The target is a DNA-binding transcriptional regulator of the MarR family, from Pseudomonadaceae. The site is a helical surface where many charged side chains sit among a few hydrophobic ones, and the binder is an antibody Fv.

Target sequence: MEAFFFGYQAFTAKADEMLARRGLSRVHQRILFFIARHPGLSVSELLGYLGVSKQALSIPLRQLMEMHLTQSVTAEDDKRKRLLGLTAEGAKLERALRREQVKLLQRAFDESGKHAVDGWLAVNKALSGTGHAAE

Starting design: VH: EVKLVESGGGLVKPGGSLKLSCTASGITLELYEISWVRQIPEKRLEWVASIDDGDEIDYPDSVKGRFTISRDNVRNILYLQMSSLRSEDTALYYCARLSSFSYWGQGTLVTVSS VL: DIVMTQAAFSNPVTLGTSASISCRSTKSLLDDDDDEYLYWYLQKPGQSPQLLIYQGSKRFSGVPDRFSSSGSGTDFTLRISRVEAEDVGVYYCAQDYDIEVTFGGGTKLEIK

Co-folded model of the target and the binder:
Amino acid sequence: MEAFFFGYQAFTAKADEMLARRGLSRVHQRILFFIARHPGLSVSELLGYLGVSKQALSIPLRQLMEMHLTQSVTAEDDKRKRLLGLTAEGAKLERALRREQVKLLQRAFDESGKHAVDGWLAVNKALSGTGHAAE
Amino acid sequence: EVKLVESGGGLVKPGGSLKLSCTASGITLELYEISWVRQIPEKRLEWVASIDDGDEIDYPDSVKGRFTISRDNVRNILYLQMSSLRSEDTALYYCARLSSFSYWGQGTLVTVSS
Amino acid sequence: DIVMTQAAFSNPVTLGTSASISCRSTKSLLDDDDDEYLYWYLQKPGQSPQLLIYQGSKRFSGVPDRFSSSGSGTDFTLRISRVEAEDVGVYYCAQDYDIEVTFGGGTKLEIK
Repeated sequence: MEAFFFGYQAFTAKADEMLARRGLSRVHQRILFFIARHPGLSVSELLGYLGVSKQALSIPLRQLMEMHLTQSVTAEDDKRKRLLGLTAEGAKLERALRREQVKLLQRAFDESGKHAVDGWLAVNKALSGTGHAAE
Repeated sequence: EVKLVESGGGLVKPGGSLKLSCTASGITLELYEISWVRQIPEKRLEWVASIDDGDEIDYPDSVKGRFTISRDNVRNILYLQMSSLRSEDTALYYCARLSSFSYWGQGTLVTVSS
Repeated sequence: DIVMTQAAFSNPVTLGTSASISCRSTKSLLDDDDDEYLYWYLQKPGQSPQLLIYQGSKRFSGVPDRFSSSGSGTDFTLRISRVEAEDVGVYYCAQDYDIEVTFGGGTKLEIK
């Protein structure tokens, strides 16, 4: 239990520092992540991915737009529909955050060796499969 | 122990095509950013392709549109498909992990000559 | 496109003394989060390059502590104390600040 907790804490630490220096938090990172992976995502679809209320999204999303990290455009086929995207600066930040978390994992993989990495993958696959199969 | 072994180099005429392979052991390639780096005749090193753990692929302008990197995750093999080859593509081609941990193969020689 | 510049030859050194190898980039390699995207490689005769220094000044595992890197931003120096015969080769600086990776032209270490 402690190993999982401290491993996760280490995994998020650098990205949390980068976010905090910009006045941002993990919710902003999650918003940037889903918009990056789904260009043209509607606000409704983003709510679905995040699993949060509209009220919980509105302030963080507005903050990102005010900082020019996200943008929205009116859909061509529905003038009432707003489609989300990252700006160049938003895409740069999202990539930088993800890069730091991946770099930490990869250093841990190298230091631990292939056998340990295979075990870590197997454990995490079992955890995610158990979570999905839970009734 | 990590081992990277390149193969598929050889003599090719200008305008031709060649596919390089990099066979890996001791490392699961899909978990990392892996690159192709070439060393030209004056011993200068040039990065020419990368594919990362999220399947994001990047090339420099010098080869973009002519080279294609790919990875077979089941066989743990990295590929570089080269087309429209030019004499300036003549080099020793390495499969490499660069960043904070560095593994390099021995290289495979590509010679583009009429 | 970030250009990395090195002199082709070091100042010749006597075995057991110190050597210094300089590298200059056209853009600062220090980002807003104080991370530095500078790397040093050694290519010994007939071998593939091997990593010496990563992320500005961190020594790679197994690299002797007589290797160190100093400088910041655009000007960097690799220092080798107590140079040994096995240190002969070409030293490359490299950067991965953005997506593209670029290498310096290499500096050949010369022994008197």

Every structure and every effect on binding here is a computer prediction, not a measurement. Binder residues carry H: or L: for the heavy or light chain, target residues have no prefix, and numbering is sequential along each chain.

At the start, H:Leu31 and H:Tyr32 lie against Phe109, H:Arg97 pairs with Asp110, and light-chain aspartates meet Lys14, Arg21 and Arg22. Each mutant is built on the best design so far, called the reference, and compared with it.

Problem: Could H:D53F cost the binder some of its grip on the target?

Solution: Yes, the predicted grip loosens. In CDR-H2, H:Asp53 only grazes Val102 and Gln106. With phenylalanine there, the complex cannot be modelled reliably, so no contacts explain the loss. The starting design remains the reference.

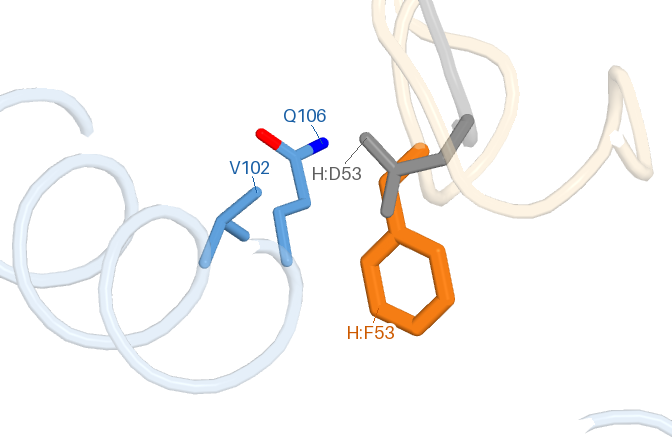
H:D53F beside Val102 and Gln106, with the old side chain gray, the new one orange and target residues blue. Each close-up shows one of several predicted models, with close polar atoms joined by dashes; the text goes by what most predictions agree on, which may be fewer bonds.

Problem: Is H:S100E harmful or helpful?

Solution: Helpful, the prediction says. H:Ser100 in CDR-H3 hardly reaches Arg107, whereas glutamate forms salt bridges with both Lys103 and Arg107. Its extra length and negative charge seem well suited to two basic residues one helical turn apart. This mutant becomes the reference.

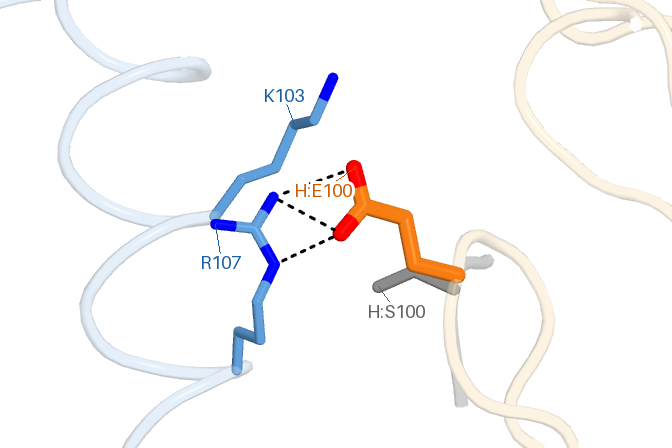
H:S100E with Lys103 and Arg107.

Problem: Does H:G54Y bring about stronger binding than that of the reference?

Solution: No, predicted binding roughly matches it. H:Gly54 in CDR-H2 has no lasting contact with the target. Tyrosine rests against Phe33, Arg37 and Arg98 and makes a backbone hydrogen bond with Arg37, while H:Asp52 gains a salt bridge to Arg98. The added contacts bring no clear benefit, and the edit is dropped.

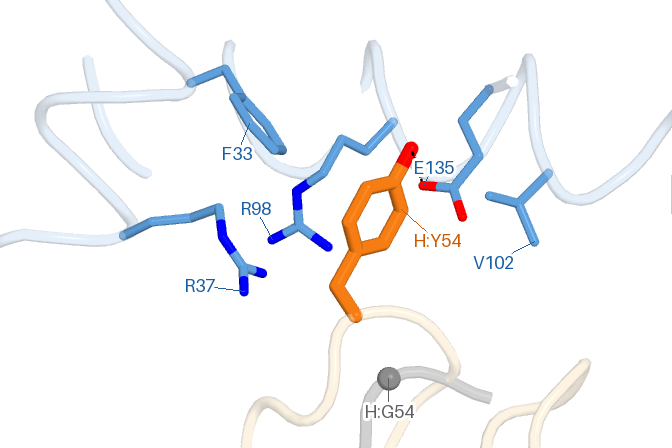
H:G54Y with Phe33, Arg37, Arg98, Val102 and Glu135.

Problem: Does H:D53I+H:F101L make this a weaker binder?

Solution: Not weaker, just about equivalent in the prediction. Isoleucine settles against Val102, which the aspartate only brushed. In CDR-H3, leucine keeps the contact H:Phe101 had with Asp110 but loses Arg107. Hydrogen bonds to Asp118, Gln106 and Arg99 appear elsewhere. Gains and losses may cancel, and neither edit is kept.

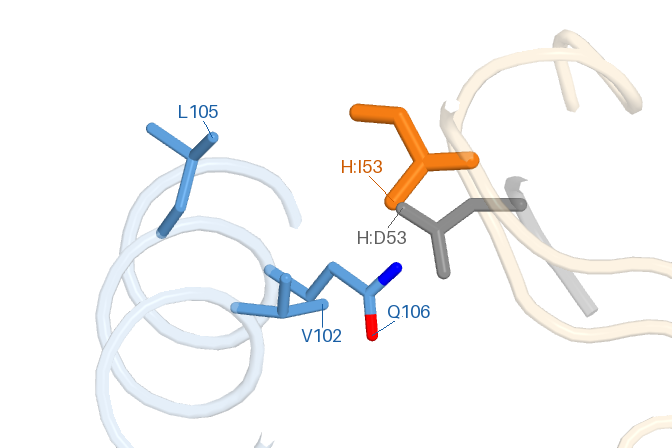
H:D53I with Val102, Leu105 and Gln106.

Problem: Does H:L31V+H:L98G leave binding unchanged?

Solution: No, predicted binding goes up sharply. In CDR-H1, valine keeps leucine's contacts with Phe109 and Leu121 and adds Val117, though the backbone hydrogen bond to Gln106 goes. In CDR-H3, H:Leu98 had no stable target contact, and glycine just skims Gln106.

Elsewhere, H:Thr28 gains hydrogen bonds to Lys114 and Asp118, H:Glu30 pairs with Lys125, and H:Phe101 leaves Arg107 and Asp110. Smaller residues may let the loops sit better against the helices, but neither edit can take the credit alone. Both enter the reference.

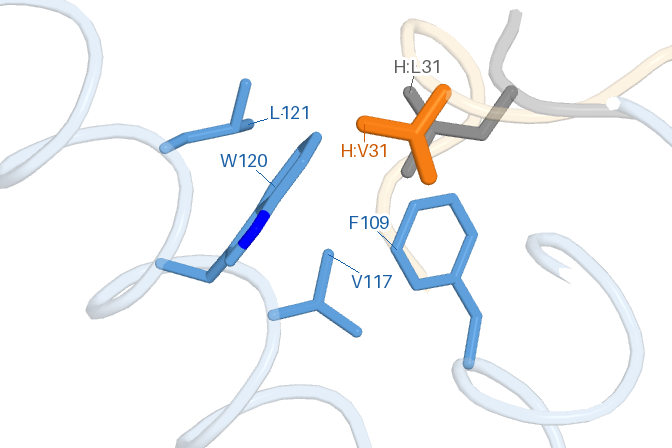
H:L31V with Phe109, Val117, Trp120 and Leu121.

Problem: What does H:E30L do to affinity for the target?

Solution: It leaves predicted affinity about where it was. This CDR-H1 position trades its salt bridge with Lys125 for a faint touch on Leu121. That suggests the bridge is worth little, as is common for ion pairs exposed to water. The reference keeps its glutamate.

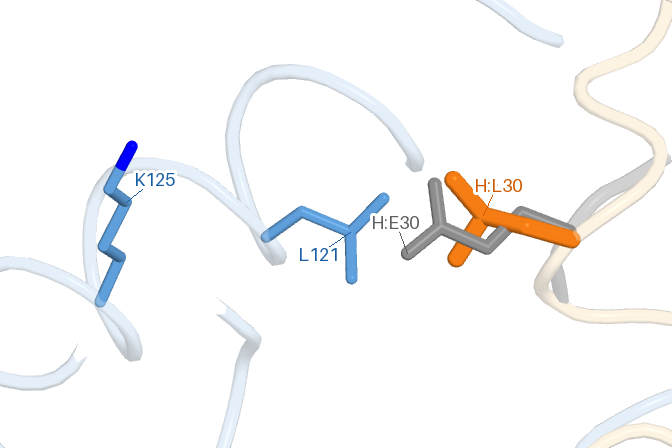
H:E30L with Leu121 and Lys125.

Problem: Could H:L29F+H:E33D loosen the binder's grip?

Solution: No, the modelled grip tightens. Both edits are in CDR-H1. Neither H:Leu29 nor its replacement holds a contact with the target, so any effect there is probably indirect. H:Glu33 only grazed Gln106, whereas the shorter aspartate nestles against it and forms a hydrogen bond.

H:Val31 also gains a backbone hydrogen bond to Gln106, and H:Thr28 takes over its contact with Val117 while letting go of Lys114. A better fit around Gln106 is a plausible cause, though the edits are not tested separately. Both are carried forward.

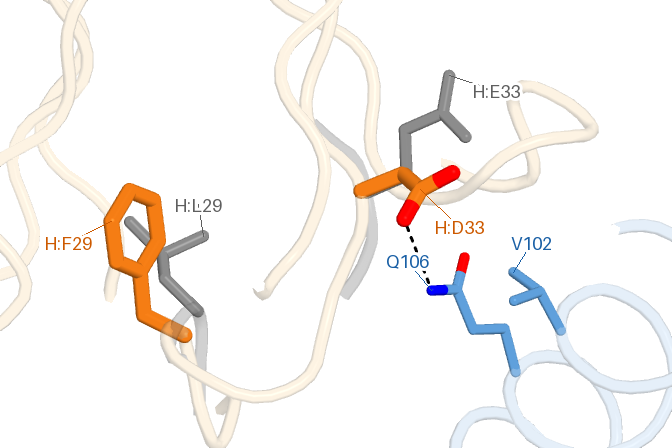
H:L29F+H:E33D with Val102 and Gln106.

Problem: Is H:Y32F+H:G98A harmful or helpful?

Solution: Very harmful to predicted binding. H:Tyr32 in CDR-H1 hydrogen-bonds to both the side chain and the backbone of Asp110. Phenylalanine still lies against Gln106 and Phe109, but has no hydroxyl to make those bonds. H:Ala98 skims Gln106 as glycine did, while H:Ser99 loses its backbone hydrogen bond to Gln106 and H:Arg97 gains a bond to that residue's backbone.

The missing hydroxyl is a likely culprit, but the added methyl could also disturb CDR-H3. Both edits are discarded.

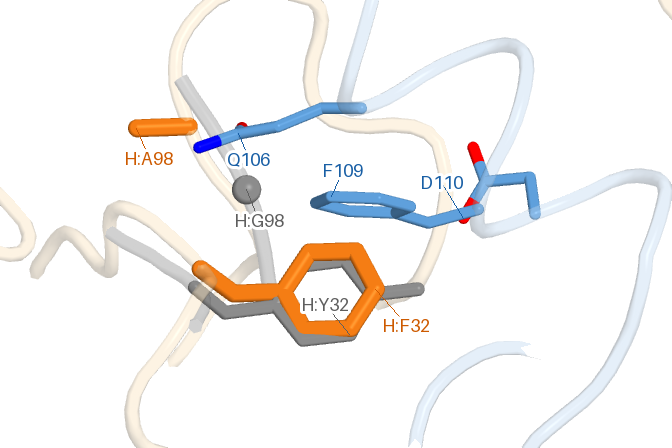
H:Y32F+H:G98A with Gln106, Phe109 and Asp110.

Problem: Does L:D33H give stronger binding than the reference?

Solution: No, computed binding is about level. L:Asp33 in CDR-L1 forms salt bridges with Arg21 and Arg22, touches Met18 and makes a backbone hydrogen bond with Lys14. Histidine simply leans on Lys14, Met18 and Arg21, and L:Tyr37 slips off Arg99. Packing may make up for the lost charge pairs. The reference stands.

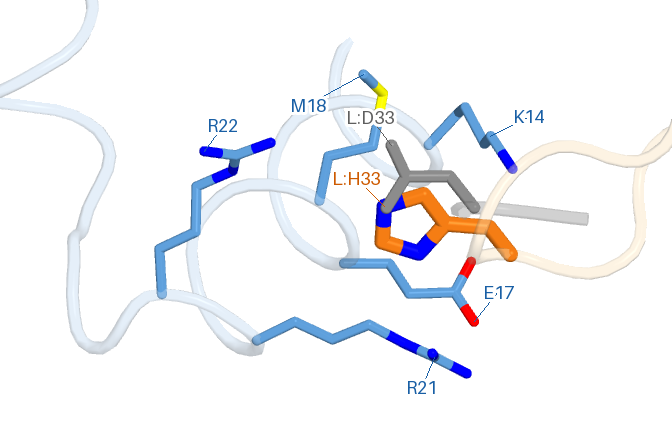
L:D33H with Lys14, Glu17, Met18, Arg21 and Arg22.

Problem: Would L:D33Y+L:Y97D make for a weaker binder?

Solution: Not weaker; the prediction is much the same. L:Tyr33 also gives up the arginine salt bridges, spreading over Lys14, Glu17, Met18 and Arg21. In CDR-L3, L:Asp97 retains the backbone hydrogen bond that tyrosine made with Arg99. Lys14 finds new partners in L:Asp31 and L:Tyr37, while L:Asp98 loses its bond to Arg99. It looks like an even trade, and neither edit is adopted.

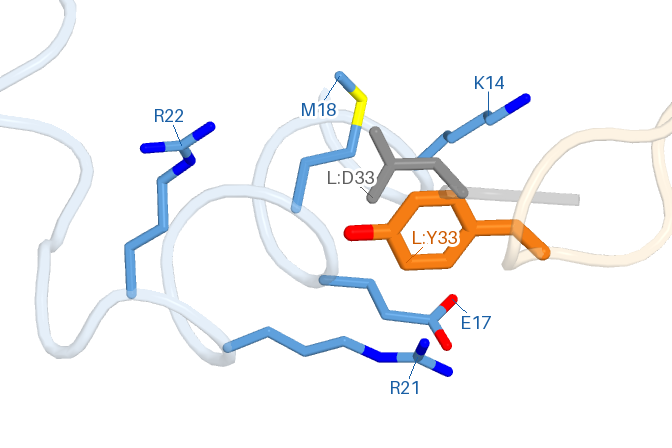
L:D33Y with Lys14, Glu17, Met18, Arg21 and Arg22.

Problem: Does L:D35N+L:F60Y leave binding unchanged?

Solution: No, predicted binding goes up. L:Asp35 in CDR-L1 pairs with Lys14 but sits near the like charge of Glu100. Neutral asparagine holds Lys14 by a hydrogen bond and should avoid that repulsion. In CDR-L2, tyrosine preserves the contact of L:Phe60 with Asp110 and adds a hydrogen bond to it.

Meanwhile, L:Asp96 gains a salt bridge to Arg99, and L:Tyr37 loses a hydrogen bond to Glu100. Either edit or both could explain the improvement, and the pair joins the reference.

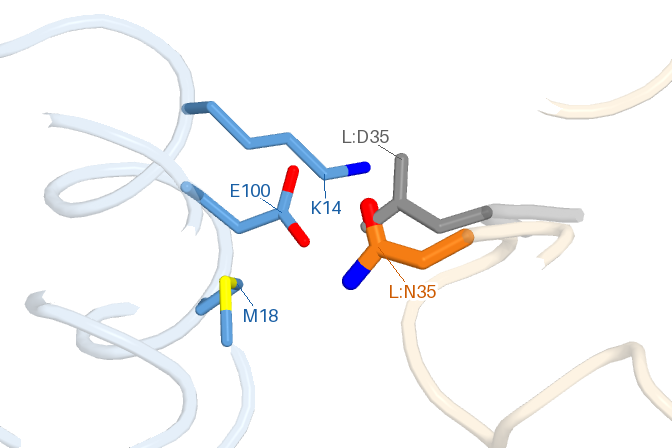
L:D35N with Lys14, Met18 and Glu100.

Problem: What does H:G54Y+L:L38M do to affinity?

Solution: Little or nothing, as modelled. H:Tyr54 just reaches Arg37, where glycine had no contact, and neither leucine nor methionine at the CDR-L1 position engages the target. L:Asn35 comes against Glu100, but hydrogen bonds from L:Gln55 to Glu100 and L:Asp98 to Arg99 disappear. The reference stays as it is.

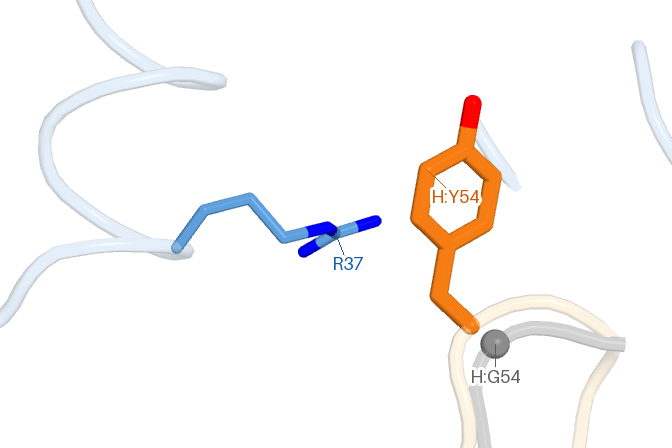
H:G54Y with Arg37.

Problem: Could H:G54Y+L:Y97L cost the binder some grip?

Solution: No, the predicted grip stays about as before. Unlike glycine, H:Tyr54 rests on Arg37, again with no evident reward. L:Leu97 keeps tyrosine's hydrogen bond to Arg99, presumably because a bond made through the backbone asks little of the side chain. Both edits are left behind.

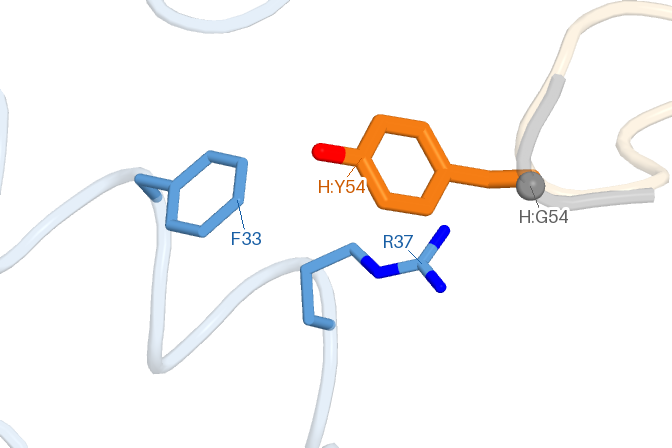
H:G54Y with Phe33 and Arg37.

Problem: Is L:Y37H+L:Y97L harmful or helpful?

Solution: Neither, going by the prediction. In this reference, L:Tyr37 of CDR-L1 only brushes Arg99, Glu100 and Lys103, and histidine still brushes the last two, so there seems little to lose. L:Leu97 again keeps the backbone bond to Arg99, and the salt bridge with Arg21 passes from L:Asp33 to L:Asp34. The mutant is set aside.

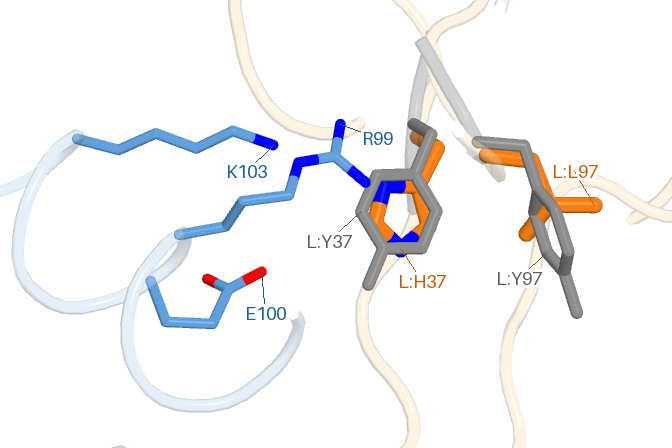
L:Y37H+L:Y97L with Arg99, Glu100 and Lys103.

Problem: Does H:V31D+H:S99K bring about stronger binding than that of the reference?

Solution: No, predicted binding weakens greatly. H:Asp31 still touches Phe109, but loses valine's contact with Leu121 and its backbone bond to Gln106, and puts a negative charge near Asp118. In CDR-H3, H:Lys99 keeps serine's backbone bond to Gln106 while pressing against Arg99, Val102 and Lys103. H:Thr28 comes away from Val117 and Asp118, and H:Arg97 fits less closely against Asp110.

Each edit places a charge near its own kind, and the aspartate also faces a hydrophobic patch, so either could be responsible. Neither is kept.

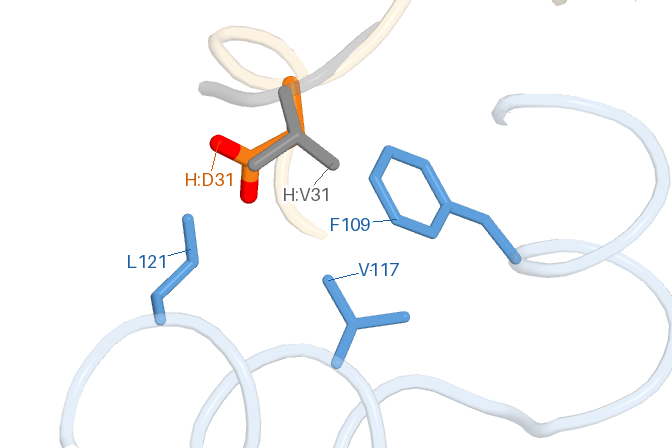
H:V31D with Phe109, Val117 and Leu121.

The best design overall is H:L29F+H:L31V+H:E33D+H:L98G+H:S100E+L:D35N+L:F60Y. Its interface is confidently modelled, and it is predicted to bind far better than the starting design.

Final sequence: VH: EVKLVESGGGLVKPGGSLKLSCTASGITFEVYDISWVRQIPEKRLEWVASIDDGDEIDYPDSVKGRFTISRDNVRNILYLQMSSLRSEDTALYYCARGSEFSYWGQGTLVTVSS VL: DIVMTQAAFSNPVTLGTSASISCRSTKSLLDDDDNEYLYWYLQKPGQSPQLLIYQGSKRYSGVPDRFSSSGSGTDFTLRISRVEAEDVGVYYCAQDYDIEVTFGGGTKLEIK

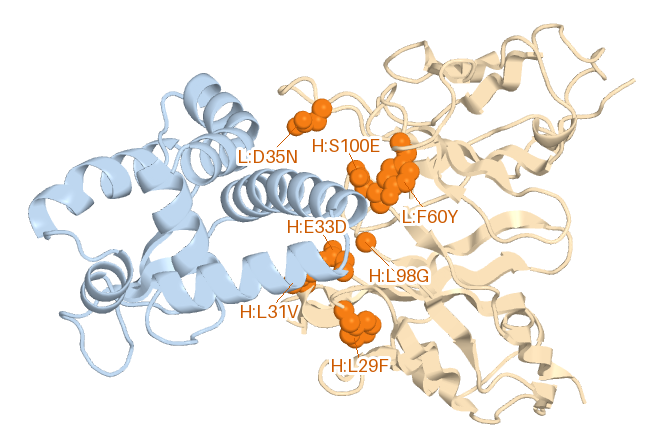
The final complex, with the target pale blue, the binder pale orange and side chains that differ from the start as orange spheres.

So what does this target want? The predictions favor a binder built around Gln106 and Asp110. H:Asp33 and the backbones of H:Val31 and H:Ser99 hydrogen-bond to Gln106, while Asp110 is held by H:Arg97 and the hydroxyl-bearing H:Tyr32, H:Ser102 and L:Tyr60. They also favor a compact hydrophobic residue like H:Val31 against Phe109 and Leu121, together with the tiny H:Gly98. Acidic H:Glu100 and L:Asp96 suit the basic stripe of Arg99, Lys103 and Arg107, whereas neutral, polar L:Asn35 appears to fit where Lys14 and Glu100 lie close together. Among the retained edits, only H:S100E is tested alone, so the others are best read as pairs.

The predictions give no clear reward for new side chains in place of H:Glu30, H:Gly54, L:Asp33 or L:Tyr97. They argue against phenylalanine in place of H:Asp53, against removing the hydroxyl of H:Tyr32 while enlarging H:Gly98, and against replacing H:Val31 and H:Ser99 with charges that match their neighbors on the target.